Tuning a nanobody against the ribosomal silencing factor RsfS

The target is RsfS from Actinomycetota, a protein that keeps the bacterial ribosome's two subunits from joining. The site spans helices, strands and loops, and mixes aromatic and aliphatic side chains with charged ones.

Target sequence: MTEPQSLQQSTLERSTQPVREGGGVDDPHALALAIAKVADDLKAQDIVILSVADAVGYADYFVLATGNTDRQTKAVHDNVLKTIKDDERIIPKRVEGVTEATWILMDYLDVVLHVFTPDARDFYRLDRLYGDVPRESFGTPS

Starting nanobody: QVQLVETGGGLVQPGGSLRLSCTASGFISIGAFITWYRQAPGKQRELVAVISLSRGYTNYTDSVRGRFTISRDNTKNMVYLQMNSLKPEDTAVYYCNVPGSDSWGQGTQVTVSS

Predicted structure:
């Protein structure tokens, strides 16, 4: 059975593939979960995945997360960037907000990560703005 | 990559009104928020108002709530800031931008002077 060698070969081929911007990924929900997992590992709170394909024309999912400080939002940004690049060979098309880090936006085209400090989460109210779309909460065991 | 151009500033008397325009060229940021900021001489740039382009959500900083109205032309990439009951402390250069962008336009000067 060559499946173990095929899996090793597929893993090696993916790890040596050139880095590219997102768009047209096979499973946008899996990408959203991968991003949410990194945020959760860094203890971001109130992690929500919004299914926005029918509400907006440019993305399938938003991932929302709250870091208690601008330092934590930056850490989420840094670790998402590294992990998704390493694991998926994907970089974001656009990143905004890292300087002040009260709202960081990482645009992977199919999926968009929004990381807020608590005050920014309350000011912009994306959760409420898209309150009519399907959603799932994400978090490690409570 | 988005360029935002501010127009409509000018000199008005206290109690007067102005309407600022924000015209986008290029791709508007994901999340579709446009935010007005202002910066008075010697002060830090501060938030004024925000609008969601996709859902009609608006919010305002407390100092302008009830006097300023942010709105959008649904047929164009244009956002407006209607400023009523202007006060001398509203004197500033006004900018529109997307949240988190470091790319600023020239802004438009609003001067409220007796």
């Amino acid at each position: 059975m060559t499946e173990p060698q095929s899996l090793q070969q597929s893993t090696l081929e993916r790890s040596t593939q050139p880095v590219r911007e997102g768009g047209g990924v096979d499973d946008p929900h899996a990408l959203a979960l991968a991003i949410a997992k990194v945020a959760d590992d860094l203890k971001a709170q109130d992690i929500v995945i919004l299914s926005v394909a029918d509400a907006v024309g440019y993305a399938d999912y938003f991932v929302l997360a709250t870091g208690n400080t601008d330092r934590q939002t930056k850490a989420v940004h840094d670790n998402v960037l590294k992990t998704i690049k390493d694991d998926e060979r994907i970089i974001p098309k656009r990143v905004e907000g890292v300087t002040e880090a009260t709202w960081i936006l990482m645009d992977y085209l199919d999926v968009v990560l929004h990381v807020f400090t608590p005050d920014a989460r309350d000011f912009y109210r994306l959760d409420r703005l898209y309150g009519d779309v399907p959603r799932e909460s994400f978090g490690t065991p409570s | 990559q988005v360029q935002l151009v501010e127009t409509g500033g000018g000199l008005v008397q206290p109690g007067g009104s102005l309407r600022l325009s924000c015209t986008a060229s290029g791709f508007i940021s994901i999340g579709a928020f446009i935010t007005w900021y202002r910066q008075a001489p010697g002060k830090q740039r501060e938030l004024v108002a925000v609008i969601s382009l996709s859902r009609g959500y608006t919010n305002y900083t407390d100092s302008v709530r009830g006097r300023f109205t942010i709105s959008r032309d649904n047929t164009k990439n244009m956002v407006y800031l209607q400023m009523n009951s202007l006060k001398p402390e509203d004197t500033a250069v006004y900018y529109c931008n997307v949240p988190g962008s470091d790319s600023w336009g020239q802004g438009t000067q609003v001067t409220v002077s007796s």

All structures and outcomes here are computed, so each verdict on binding is a prediction from a modelled interface. Numbering runs sequentially along each chain, not by an antibody scheme. Each design is made from the best one so far, called the parent, and mutations are always in the binder.

1. What does G31→L/R55→I/V98→K do to the starting nanobody? G31 in CDR1 makes a backbone hydrogen bond to target Y58. R55 in CDR2 touches target L129 and Y130 and forms a salt bridge with D132, while V98 in CDR3 has no steady contact. Result: predicted binding is greatly reduced. The model cannot place this binder reliably. Losing the salt bridge may contribute, but no single mutation can be blamed.

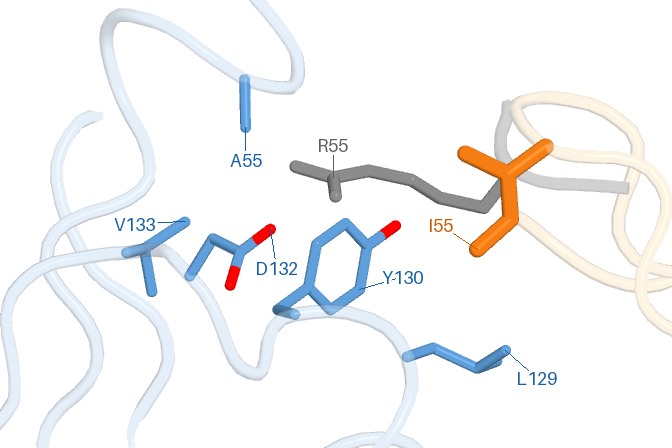
R55→I near target L129, Y130 and D132, with the old side chain gray, the new one orange and target residues blue. In every panel, a dashed line is a polar contact in that particular model; the text goes by what most predictions agree on, which may be fewer bonds.

2. How does S29→P/F33→D/S54→A fare? Binder S29 and S54 only graze target R94 and Y130, respectively, whereas F33 in CDR1 rests against target W103, Y124, L126 and L129. Result: the design is far less likely to bind, by the model. No dependable pose emerges. Putting a charge in that hydrophobic cluster is a plausible cause, though it is not tested alone.

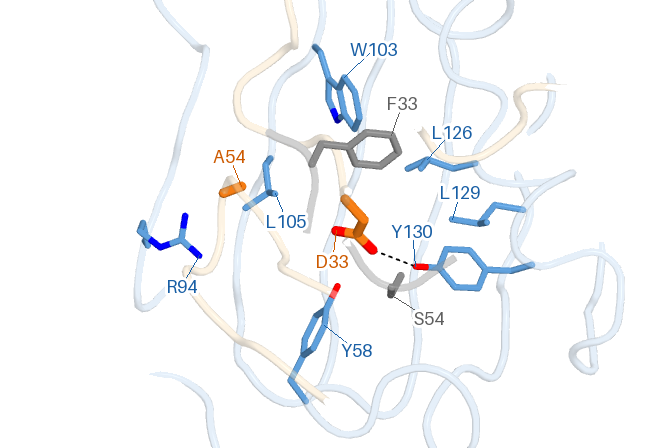
F33→D and S54→A, with target W103, L126, L129 and Y130.

3. What happens with P99→H? This CDR3 proline lies against target W103 and Y124. Result: predicted binding is essentially unchanged, and the parent stays. Histidine still touches target W103 and hydrogen-bonds to its backbone, but leaves Y124. Binder I30 also loses target L105, D107 and V112, so gains and losses may cancel.

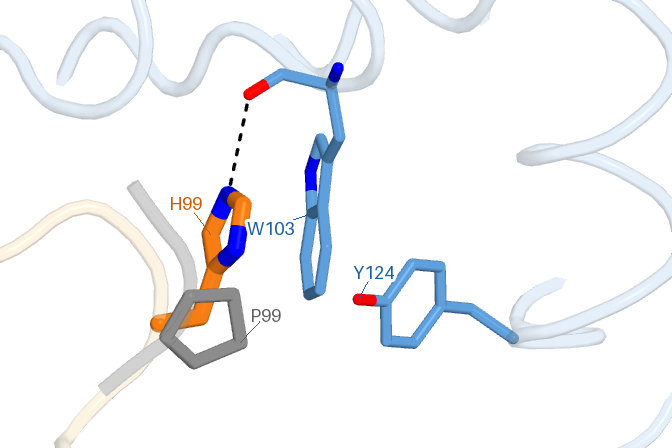
P99→H beside target W103 and Y124.

4. What about I28→F/P99→N/G100→S? I28 in CDR1 has no steady contact, P99 touches target W103 and Y124, and G100 pairs its backbone with that of target G97. Result: the modelled interaction gets much stronger, making this the parent. Binder S100 keeps the G97 bond, packs against target W103 and hydrogen-bonds to its backbone. Binder N99 touches W103 too, while F28 stays out of steady contact. The serine's added contacts may outweigh packing lost at binder I30, but the three mutations share the credit.

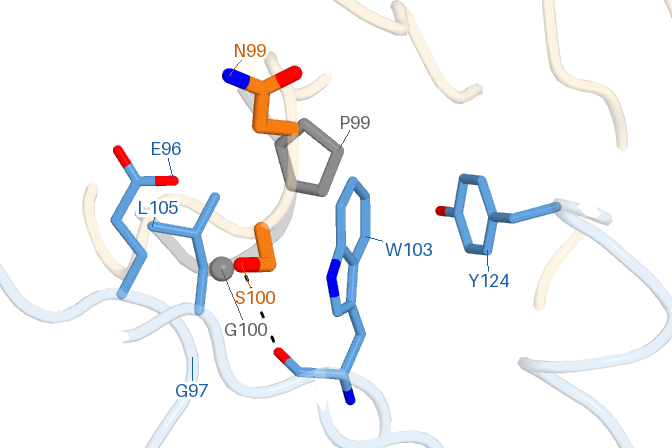
G100→S and P99→N, with target E96, G97 and W103.

5. What does R55→Y change? The arginine lies against target L129, hydrogen-bonds to its backbone and pairs with target D132. Result: this design is predicted to bind worse. The pose shifts, and the tyrosine meets target Y58 and D107 instead, hydrogen-bonding to the latter. The arginine's polar bonds probably help hold this parent in position.

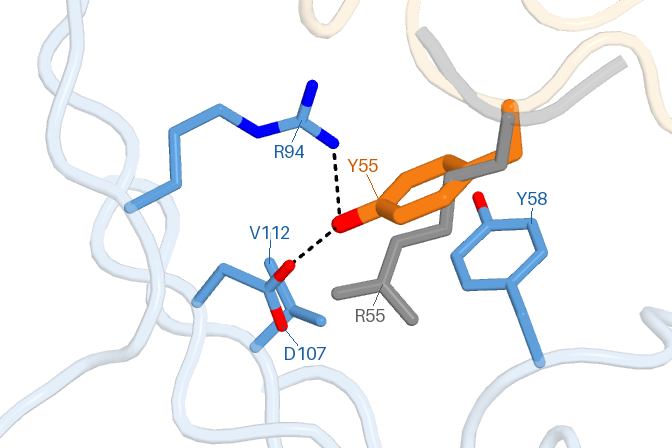
R55→Y near target Y58 and D107, with the old binder laid onto the new pose.

6. How does the interface respond to S52→D? This CDR2 serine just brushes target L129. Result: predicted binding is improved, and D52 is carried forward. The aspartate packs against target L129, as does binder Y57, and binder I30 regains target Y58. No salt bridge to the new residue appears, so the benefit may come from better seating of the loops.

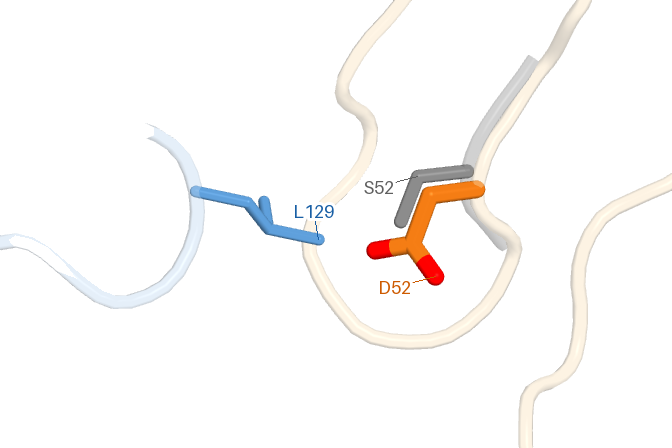
S52→D beside target L129.

7. What does G31→L do alone? In this parent, the glycine makes only slight contact with target Y58. Result: the design is expected to be a stronger binder and becomes the parent. L31 makes a backbone hydrogen bond to target Y58 and nestles against F62 and W103, while binder D102 gains a bond to the backbone of target G97. Leucine likely fills hydrophobic space that glycine leaves empty. The same mutation appears in design 1, a reminder that a poor combination can contain a useful change.

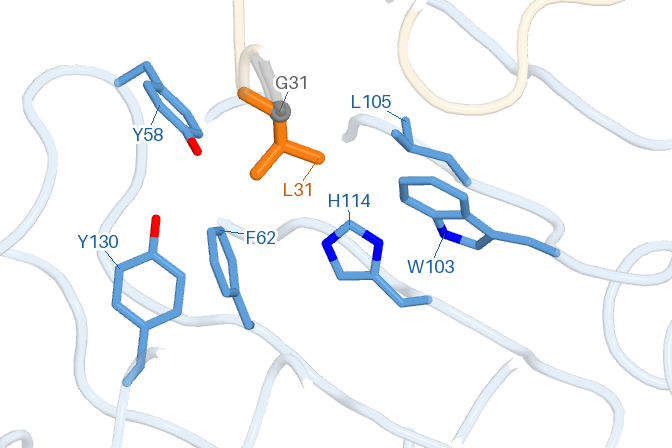
G31→L among target Y58, F62 and W103.

8. What follows from N99→D? The asparagine now only skims target E96, W103, L105 and Y124. Result: the modelled interaction gets weaker. Aspartate also makes little contact, and two backbone hydrogen bonds go: binder L31 to target Y58, and binder S100 to target E96. Binder D102 ends up near E96 as well, so repulsion among acidic groups may contribute.

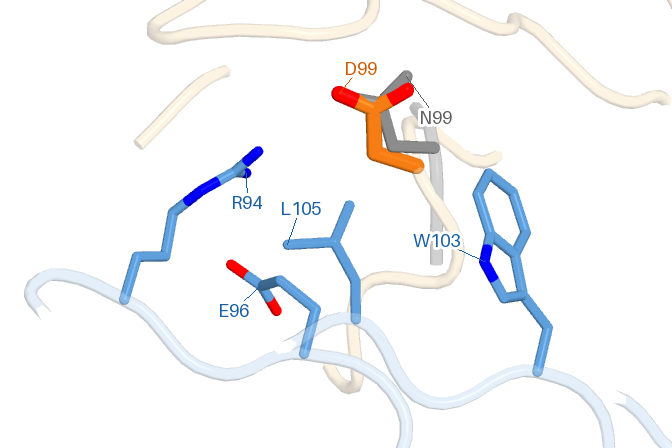
N99→D with target R94, E96, W103 and L105.

9. Does Y57→I make a difference? This CDR2 tyrosine hydrogen-bonds to the backbone of target F123 and lies along Y124 and R125. Result: predicted binding is sharply reduced. Isoleucine touches target L129 instead, and binder L31 loses target F62 and W103. A short side chain with no hydroxyl presumably cannot supply the tyrosine's reach or its hydrogen bond.

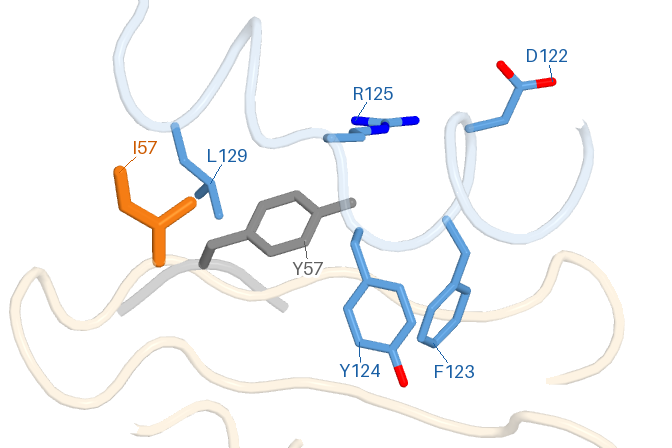
Y57→I with target F123, Y124, R125 and L129.

10. How does N99→Y compare with the parent? It puts a large ring where asparagine lightly contacts target E96, W103, L105 and Y124. Result: the design is predicted to bind much worse. The tyrosine hydrogen-bonds to target R94 and presses on E96, but binder S100 loses its bond to E96 and binder I30 loses target D107. The bulk may displace neighbouring residues.

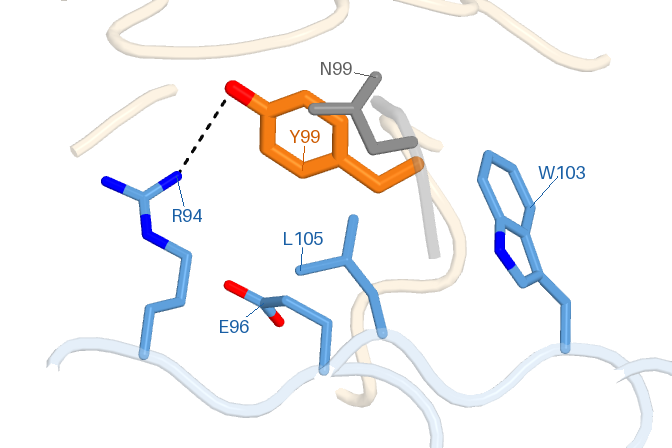
N99→Y near target R94, E96 and W103.

11. What comes of I30→V/N99→Q/S101→G? I30 in CDR1 sits against target Y58, L105 and D107, while N99 and S101 make only glancing contacts, both including target E96. Result: a much weaker binder is expected. V30 keeps its predecessor's partners and adds target R94 and V112, Q99 touches target W103, and G101 has no steady contact. Binder S100, however, loses its bond to target E96 and its packing on W103. A disturbed CDR3 may be responsible, though the mutations cannot be separated.

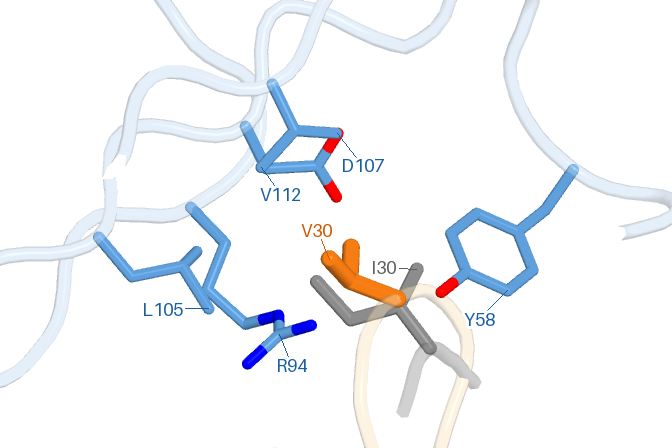
I30→V among target Y58, R94, L105, D107 and V112.

12. What is the effect of L31→M? The leucine contacts target F62 and W103 and has a backbone bond to Y58. Result: predicted binding is reduced. Methionine keeps target Y58 and W103 and reaches L105 and H114, but gives up F62, and binder D102 lets go of target G97. Leucine's branched shape may fit better than a longer, flexible chain.

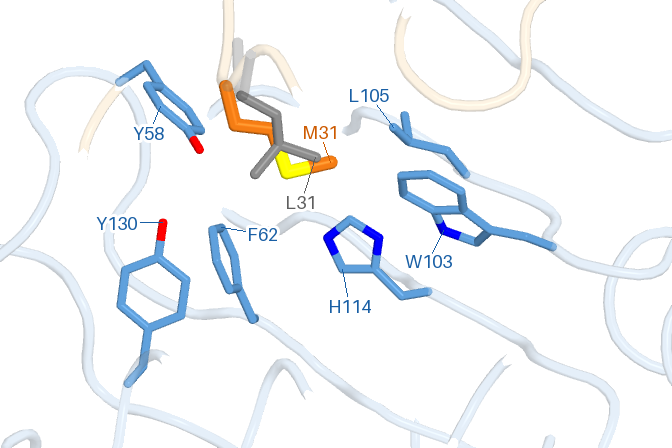
L31→M with target Y58, F62, W103, L105 and H114.

13. Where does N99→H lead? Again the old residue is the asparagine that grazes target E96, W103, L105 and Y124. Result: the modelled interaction gets far weaker. Histidine meets target L105, but binder L31 loses target W103, and binder S100 and D102 lose their bonds to target E96 and G97. Histidine matches proline in design 3, yet here it seems to unsettle contacts gained since.

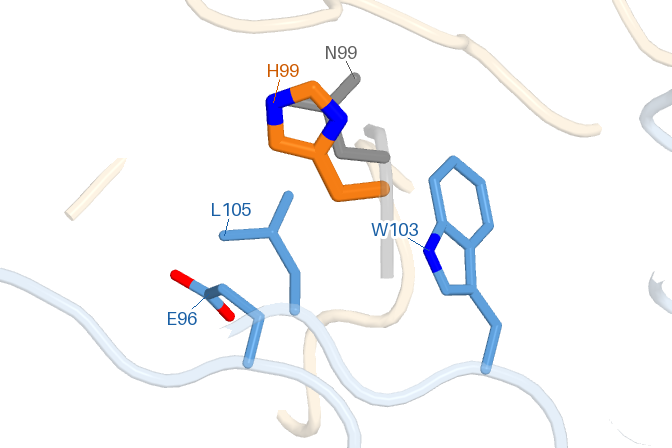
N99→H near target E96, W103 and L105.

14. What does V50→I bring? This CDR2 valine sits against target F123 and Y124. Result: by the model, the design is much less likely to bind. Isoleucine touches the same two rings, but hydrogen bonds vanish from binder S29, T35 and D102 to target R94, Y124 and G97, respectively. One extra carbon in a snug spot may nudge the whole binder out of position.

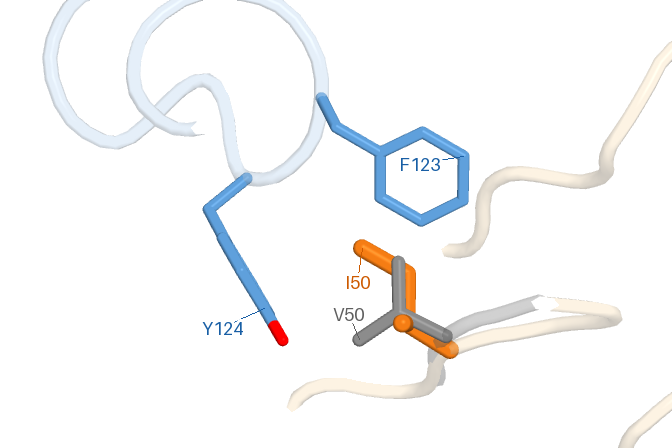
V50→I beside target F123 and Y124.

15. How does A32→N/F33→L/R55→Y turn out? A32 has no steady contact, F33 touches target W103, Y124, L126 and L129, and R55 engages target L129, Y130 and D132. Result: predicted binding is about the same, and the parent is kept. N32 stays uninvolved and L33 retains only target W103. Y55 packs against target L129 and Y130 and hydrogen-bonds to the backbone of target A55, while binder T35 gains target F123. These contacts may offset the lost packing and salt bridge.

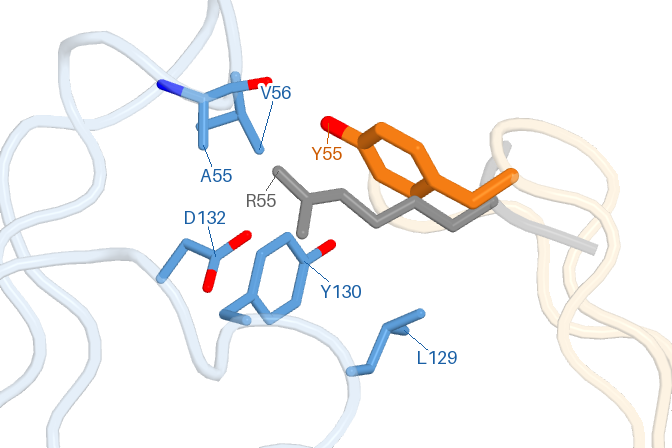
R55→Y with target A55, L129, Y130 and D132.

The best overall is design 7, which carries I28→F/G31→L/S52→D/P99→N/G100→S. It is predicted to bind far better than the start, with a confidently modelled interface.

Final nanobody: QVQLVETGGGLVQPGGSLRLSCTASGFFSILAFITWYRQAPGKQRELVAVIDLSRGYTNYTDSVRGRFTISRDNTKNMVYLQMNSLKPEDTAVYYCNVNSSDSWGQGTQVTVSS

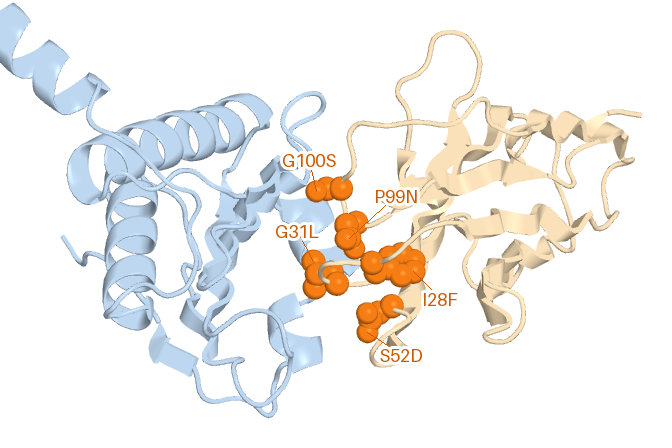
The final complex, with the target pale blue, the binder pale orange and side chains that differ from the start as orange spheres.

The predictions favor a binder that covers the target's aromatic residues with well-fitted hydrophobic side chains. Binder L31 and F33 meet target W103, binder I30 meets target Y58 and L105, and binder L47 and V50 cover target F123 and Y124. In CDR2, they favor aspartate at 52, tyrosine at 57 for its reach and hydrogen bond, and arginine at 55 facing target D132, although tyrosine there is tolerated in one combination.

In CDR3, they favor N99 with S100, which bonds to target E96, G97 and W103. Every replacement tried for N99, acidic or larger, comes with loss of that E96 bond and weaker predicted binding, so even a residue with little contact can matter. The predictions also argue against extra bulk at binder position 50, methionine at 31, isoleucine at 57 and, less certainly, a charge at 33.